Nanobody design against a Nitrosopumilus output domain-containing protein

A glutamate sits on one helix of the target, its charged side chain flanked by a leucine and an isoleucine on neighboring turns. It belongs to a mostly helical site on an archaeal protein, the Nitrosopumilus output domain-containing protein. The binder is a nanobody of 120 residues. All structures and binding effects here are model predictions, and none is an experimental finding.

Target sequence: MIRYTNNDLLHKALVCLAIETALIEIGKPVYDKVLNDLFEKYHCYLTDCYEHPEYLNEVLRGLYGNSHEVIVKSIKKQLEEFSYKKPVERFLQAISQ

Starting binder: DVQLVESGGGLVQPGGSLRLSCAASGDRSSPNLMGWYRQAPGKQRELVATITLREPIVYADSVKGRFTISRDNAKNTVYLQMNSLRPEDTAVYYCNALRRDENGKRRAYWGQGTLVTVSS

Predicted complex (target, then binder):
């Protein structure tokens, strides 16, 4: 019988994938700009957004204003299969502010 | 369907190194998320490392600084470089891939595993 352990690490990996996928679907320049701003403003990487969703929210709002909601919706779609998991739900709520 | 074949396991002394490989076949491209899990005797399977197409990389705390995951997308292969091995790293190591199927739902694929034994 095979069971996953370290569910928090799996949720972190899935969140990182969701962010990456959503940004790349818009375009590589968008992906690069978001990652660059995360590093310049917060000295963090994409993998840190799981623990610091507020950094991602701030960067997206700063770059795209009200249009950041389109990006948030795309991230939610990537994670919909896991949105019932509390850590994923908390992440999604935090980036929706 | 995707088939995953691990290789590179074996017996190694503490402090030694091994490199695991996982070749994906039956599929021309890029599972969105690939990774390594391990299961030691009497324990549950645990995540060791994951990698996406554009490298956000997640590691278990117990292996950070010692293990490095990488992938070669041209070969459809993921690697786990394991350095400074310890007896507690003894486990069967499984390759994992997540892909979206034709309906857009993520499906998990697993290899058969490769045994790593760290002992003198």
């Amino acid at each position: 019988m095979i069971r996953y352990t370290n569910n928090d690490l799996l949720h972190k990996a899935l969140v990182c994938l969701a962010i990456e996928t959503a940004l790349i679907e818009i375009g590589k320049p968008v992906y690069d700009k978001v990652l660059n701003d995360l590093f310049e403003k917060y000295h963090c990487y994409l993998t840190d957004c799981y623990e610091h969703p507020e950094y991602l929210n701030e960067v997206l709002r700063g770059l795209y204003g009200n249009s950041h909601e389109v990006i948030v919706k795309s991230i939610k779609k990537q994670l919909e299969e896991f949105s019932y998991k509390k850590p994923v739900e908390r992440f999604l709520q935090a980036i929706s502010q | 369907d995707v088939q995953l074949v691990e290789s590179g396991g074996g017996l190694v002394q503490p402090g030694g190194s091994l490199r695991l490989s996982c070749a994906a076949s039956g599929d021309r491209s890029s599972p969105n998320l690939m990774g390594w899990y391990r299961q030691a005797p009497g324990k549950q399977r645990e995540l060791v490392a994951t990698i996406t197409l554009r490298e956000p990389i997640v590691y278990a705390d117990s292996v950070k600084g010692r293990f490095t995951i990488s992938r070669d997308n041209a070969k459809n292969t993921v690697y786990l470089q394991m350095n400074s091995l310890r007896p507690e790293d003894t486990a069967v190591y499984y390759c994992n891939a997540l892909r979206r199927d034709e309906n857009g739902k993520r499906r998990a694929y697993w290899g058969q595993g490769t045994l790593v034994t760290v002992s003198s």

Numbering runs sequentially along each chain and follows no antibody scheme. At the start, the binder's CDR2 lies against target A13, L17 and E20, its CDR3 reaches target Q78 and E81, and its framework meets target N6 and L9. Each mutant is one swap in the binder, made on the running best and compared with it.

Carrying R106G in CDR3, the binder is predicted to bind the target less readily. The arginine packs against target L17 and E81 and hydrogen bonds to Q78 and the backbone of E81. With glycine, the model cannot place the binder reliably. Losing the long side chain probably removes an anchor and may loosen the loop. R106 stays.

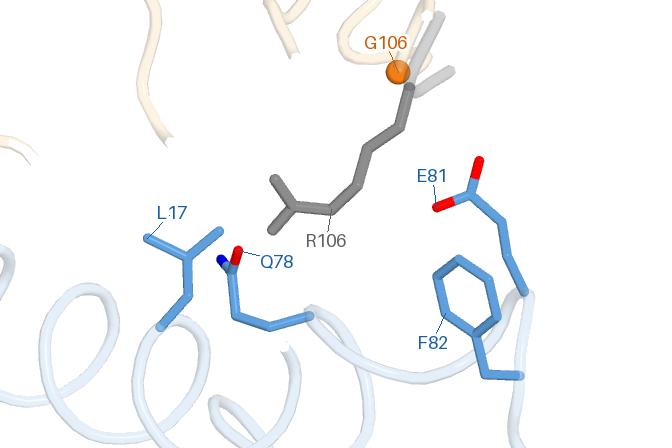
R106G laid onto the earlier pose near target L17, Q78, E81 and F82, with the old side chain gray, the new one orange and target residues blue. These views use one predicted model apiece and draw its polar contacts as dashes; only those that persist from model to model count as bonds in the text.

With A108D in place in CDR3, predicted binding rises. Neither alanine nor aspartate keeps a steady hold on the target, so the contacts do not explain the gain. The swap is carried forward.

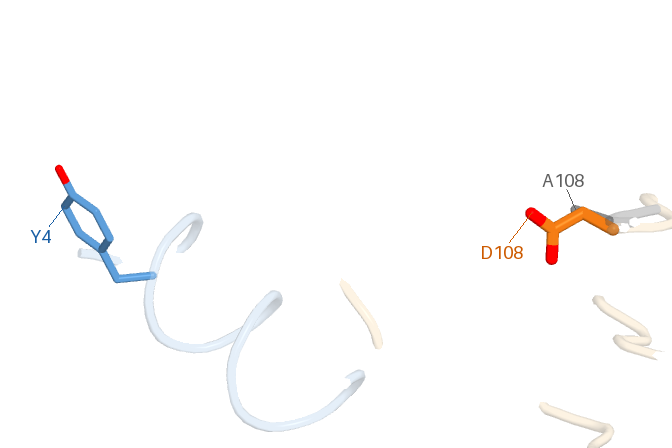
A108D, with target Y4.

With R100L in place, also in CDR3, the target is engaged better in the model than by the running best. The arginine forms a salt bridge with target E81 and a hydrogen bond to the backbone of Q78, whereas leucine packs against L17, A18 and Q78. The pose shifts: binder P31 settles against target E20 and I24, binder L33 meets target L17, and binder T52 loses its hydrogen bond to target E20. Covering a nonpolar patch seems to outweigh the lost polar contacts. The swap is kept.

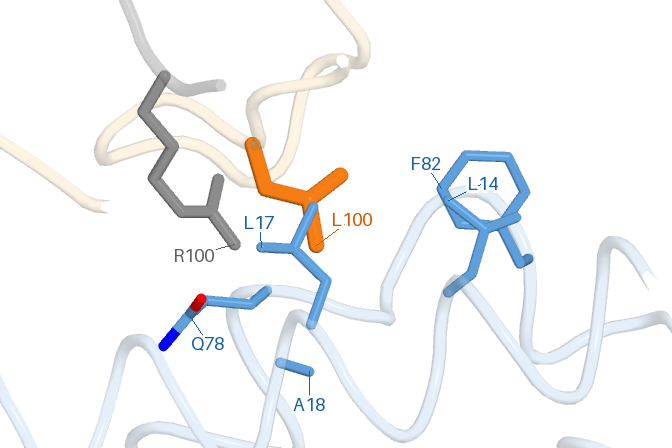
R100L, with the old binder laid onto the new pose, near target L14, L17, A18, Q78 and F82.

E55T, in CDR2, is computed to be strongly unfavorable for binding. The glutamate rests against target Y45 and hydrogen bonds to the backbone of L46, while the threonine mutant has no trustworthy pose. A shorter, branched side chain may be unable to make that reach. E55 stays.

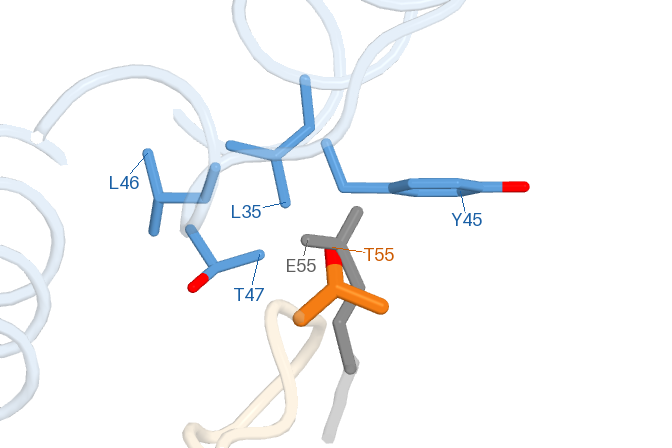
E55T laid onto the earlier pose near target L35, Y45, L46 and T47.

R54S, in CDR2, renders the binder less sticky toward the target in the prediction. Here the arginine lies against target Y31 and L35, with a salt bridge to D32 and a hydrogen bond to N36. Serine instead hydrogen bonds to target E20, as binder T52 does once more. Binder E55 loses its bond to target L46, and binder P31 and R106 lose packing. The new bonds apparently do not make up for these losses, and R54 stays.

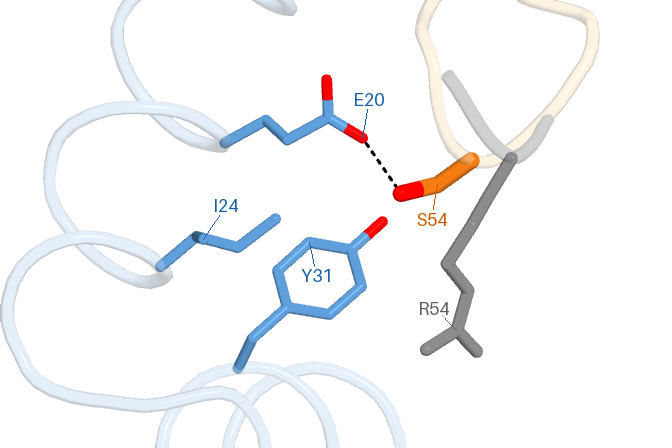
R54S, with the old binder laid onto the new pose, near target E20, I24 and Y31.

Carrying P56N in CDR2, the binder is expected to bind the target far more readily. Proline only grazes target T47. Asparagine packs against target C16 and L46 and hydrogen bonds to both E20 and Y31. Binder N32 and T52 gain packing on target L17, and binder T50 on target A13, while binder P31 comes away. An amide can both donate and accept hydrogen bonds, which likely suits this meeting of a carboxylate and a phenol. The mutant becomes the running best.

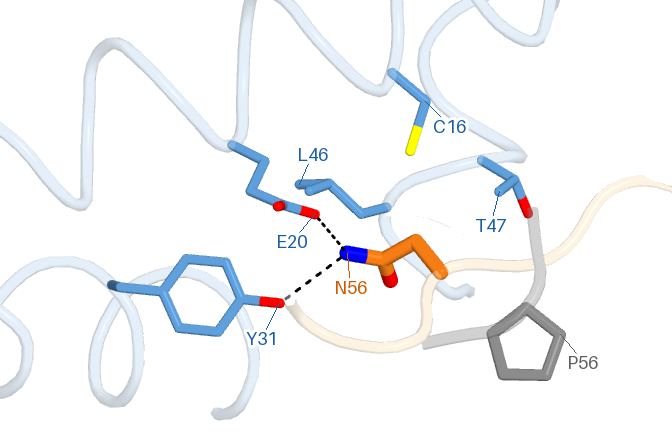
P56N, with the old binder laid onto the new pose, near target C16, E20, Y31, L46 and T47.

With R54M in place, predicted binding stays about level. The CDR2 arginine now packs against target E20, I24 and Y31, makes a backbone hydrogen bond to E20, and sits close to the like charge of K28. Methionine keeps the packing and the bond and also rests on K28. Removing the apparent repulsion brings no clear benefit, and the swap is not kept.

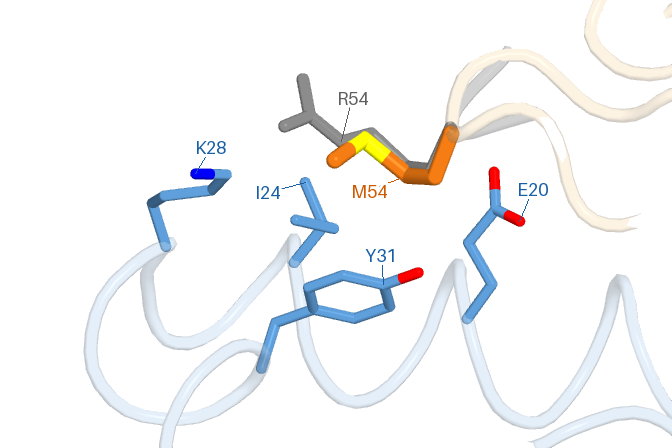
R54M, with target E20, I24, K28 and Y31.

With Y59H in place in CDR2, the modelled binder engages the target about as well as the running best does. Either ring merely brushes target L9. Binder Q44 and L47 pick up packing on target T5 and L10, respectively, to no evident effect. Y59 stays.

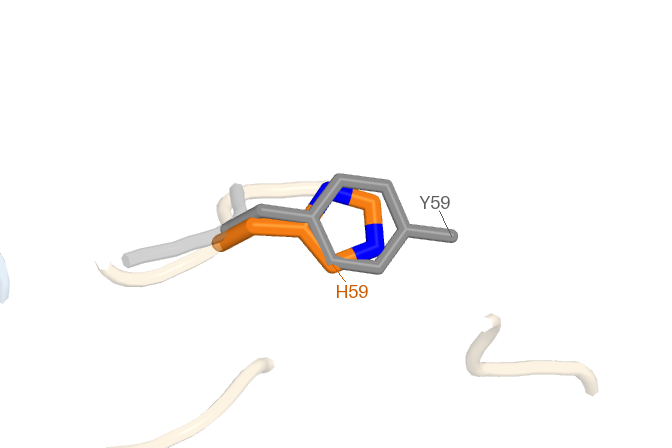
Y59H, with no target residue close enough to draw.

G104H, in CDR3, is computed to be favorable for binding. Glycine only skims target K77, Q78, E81 and F82. Histidine packs against target E25 and Q78 and hydrogen bonds to E25, although binder N32 loses its contact with target L17. The ring plausibly fills an open space while offering a donor to the carboxylate. The swap is carried forward.

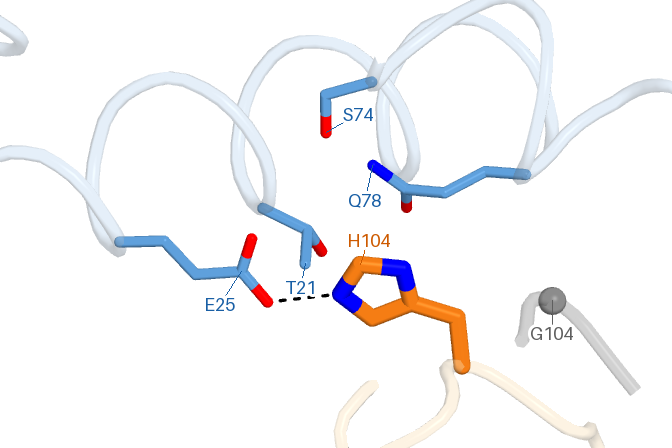
G104H, with the old binder laid onto the new pose, near target T21, E25, S74 and Q78.

R54N leaves the binder about as sticky toward the target as before, by prediction. Asparagine retains this CDR2 position's backbone bond to target E20 and its packing on E20, I24 and Y31. It adds another hydrogen bond to E20 without a clear gain, so R54 stays.

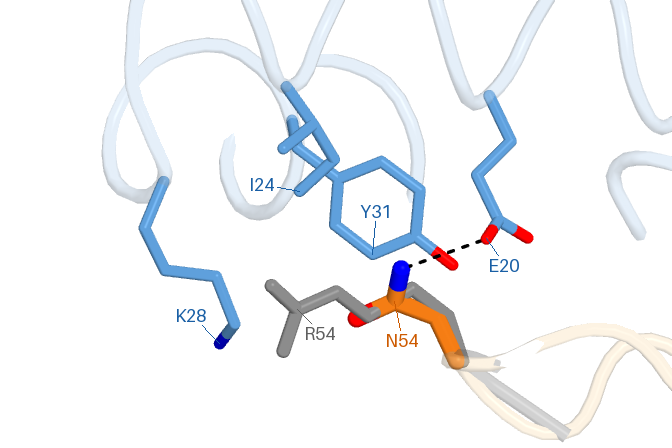
R54N, with target E20, I24, K28 and Y31.

Carrying T52V in CDR2, the binder is predicted to bind the target far less readily. Threonine packs against target L17 and E20 and hydrogen bonds to E20. Valine, similar in shape but lacking the hydroxyl, packs against A13, C16 and L17 instead. Binder N32, L33 and L53 gain packing, but binder T50 leaves target A13 and binder R54 leaves target I24 and Y31. In this pose, the hydroxyl probably helps hold the loop in register around target E20. T52 stays.

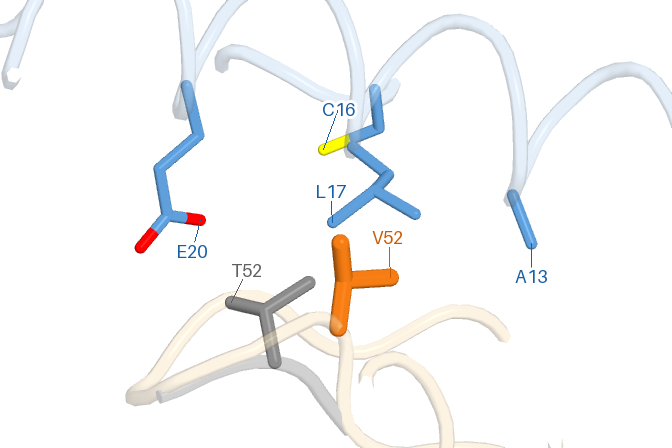
T52V, with target A13, C16, L17 and E20.

With R54Y in place, computed binding holds roughly level. Tyrosine preserves the arginine's contacts with target E20, I24 and Y31 and reaches K28, and binder R45 gains a backbone hydrogen bond with target T5. The swap is not kept. Since P56N, arginine, methionine, asparagine and tyrosine all serve here, suggesting that shared packing and the backbone bond matter more than charge. Serine, tried in the earlier pose, may be too small to supply that packing.

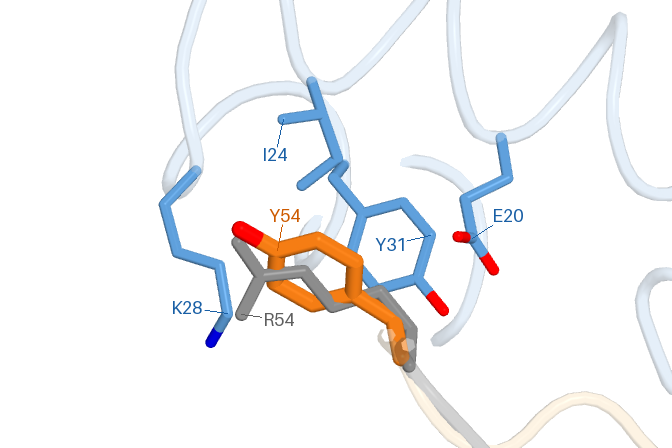
R54Y, with target E20, I24, K28 and Y31.

With N56F in place in CDR2, the target is engaged far worse in the model than by the running best. Phenylalanine keeps the packing on target C16 and L46 and adds L35 and T47, but the hydrogen bonds to E20 and Y31 disappear. Both proline and phenylalanine lack those bonds and fare much worse than asparagine, which suggests that polar pairing matters more here than nonpolar bulk. N56 stays.

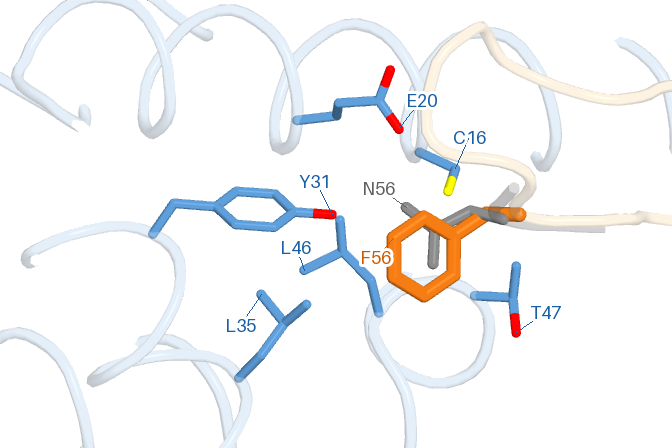
N56F, with target C16, E20, Y31, L35, L46 and T47.

Y59F, in CDR2, has essentially no predicted effect on binding. With or without its hydroxyl, the ring only grazes target L9, so there seems little to lose or gain. The running best is unchanged.

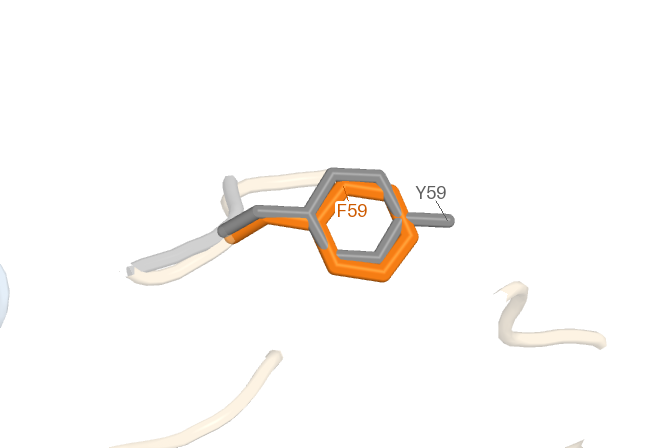
Y59F, with no target residue near enough to show.

V58L, in CDR2, makes the binder neither clearly more nor less sticky in the model. Valine and leucine both pack against target L9, K12, A13 and T47. This largely nonpolar patch appears to accept either size, and V58 stays.

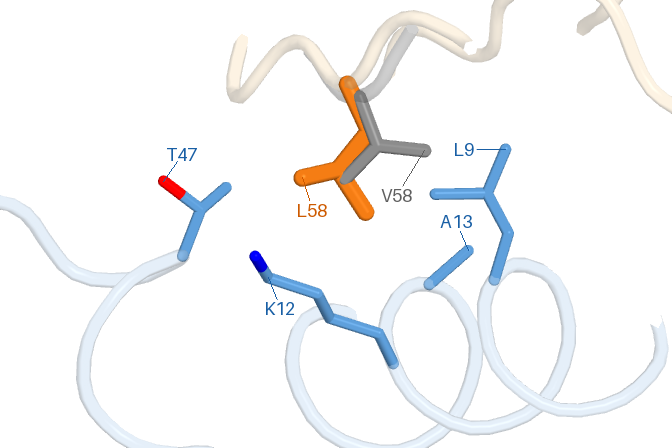
V58L, with target L9, K12, A13 and T47.

Carrying Y59N, the binder is expected to bind the target much as before. Asparagine, like the rings tried at this CDR2 position, makes only glancing contact with target L9, consistent with a spot at the rim of the interface. The swap is not kept.

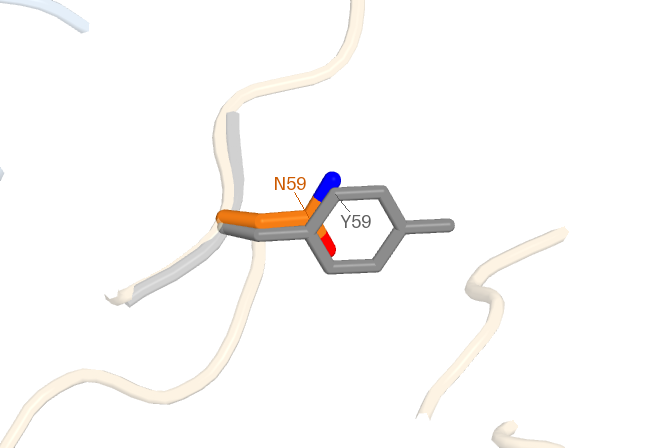
Y59N, with no target residue within drawing range.

With L98S in place in CDR3, predicted binding stays about level. Leucine lightly touches target L14 and L17, and serine has no lasting contact. Binder L33 gains packing on target L17, while binder R106 trades target F82 for L14. The leucine seems to contribute little directly, and the running best is unchanged.

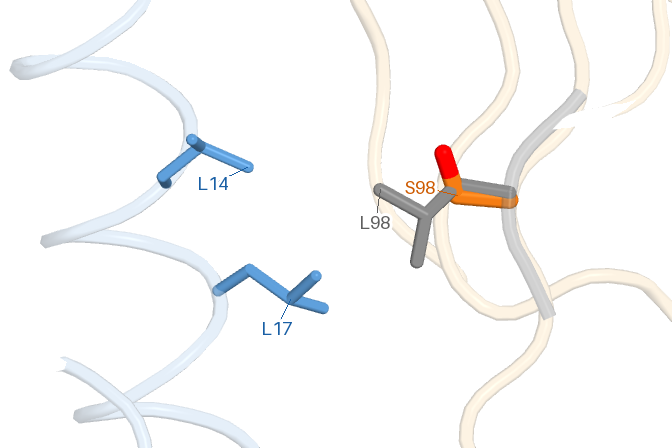
L98S, with target L14 and L17.

The best design overall carries P56N, R100L, G104H and A108D. It is predicted to bind far better than the starting binder, and its interface is modelled with confidence.

Final binder: DVQLVESGGGLVQPGGSLRLSCAASGDRSSPNLMGWYRQAPGKQRELVATITLRENIVYADSVKGRFTISRDNAKNTVYLQMNSLRPEDTAVYYCNALRLDENHKRRDYWGQGTLVTVSS

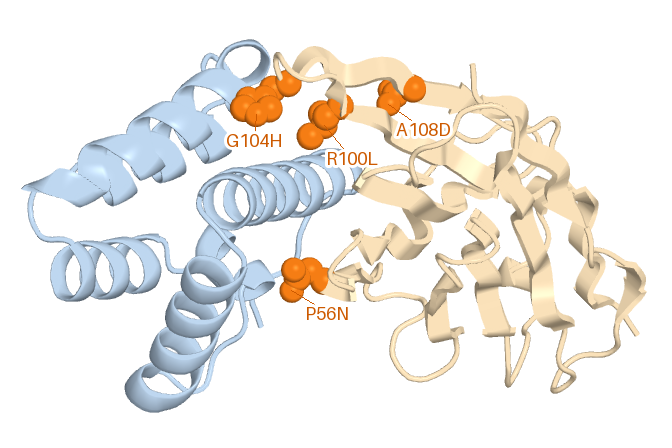
The whole final complex, with the target pale blue, the binder pale orange and the side chains that differ from the start as orange spheres.

The predictions favor a binder that gives target E20 compact polar partners: threonine at binder position 52 and asparagine at 56, the latter also bonding to target Y31. Around them, they favor packing on the target's nonpolar helix face, with leucine at binder 100 against target L17 and valine or leucine at binder 58 against target L9 and A13. Binder T50 and framework residues E46 and L47 extend the contact toward target N6. In CDR3, the preferred residues are histidine at 104 for target E25 and arginine at 106 for target E81. Aspartate at binder 108 is also favored, for reasons the contacts leave open.

Binder position 54 accepts varied side chains that can reach target I24 and Y31, and positions 59 and 98 tolerate the swaps tried. The predictions argue against replacing the hydrogen-bonding side chains at binder 52 and 56 with nonpolar ones, even where packing is gained. They also disfavor cutting back binder R106 to glycine and, at least in the earlier pose, R54 to serine or E55 to threonine.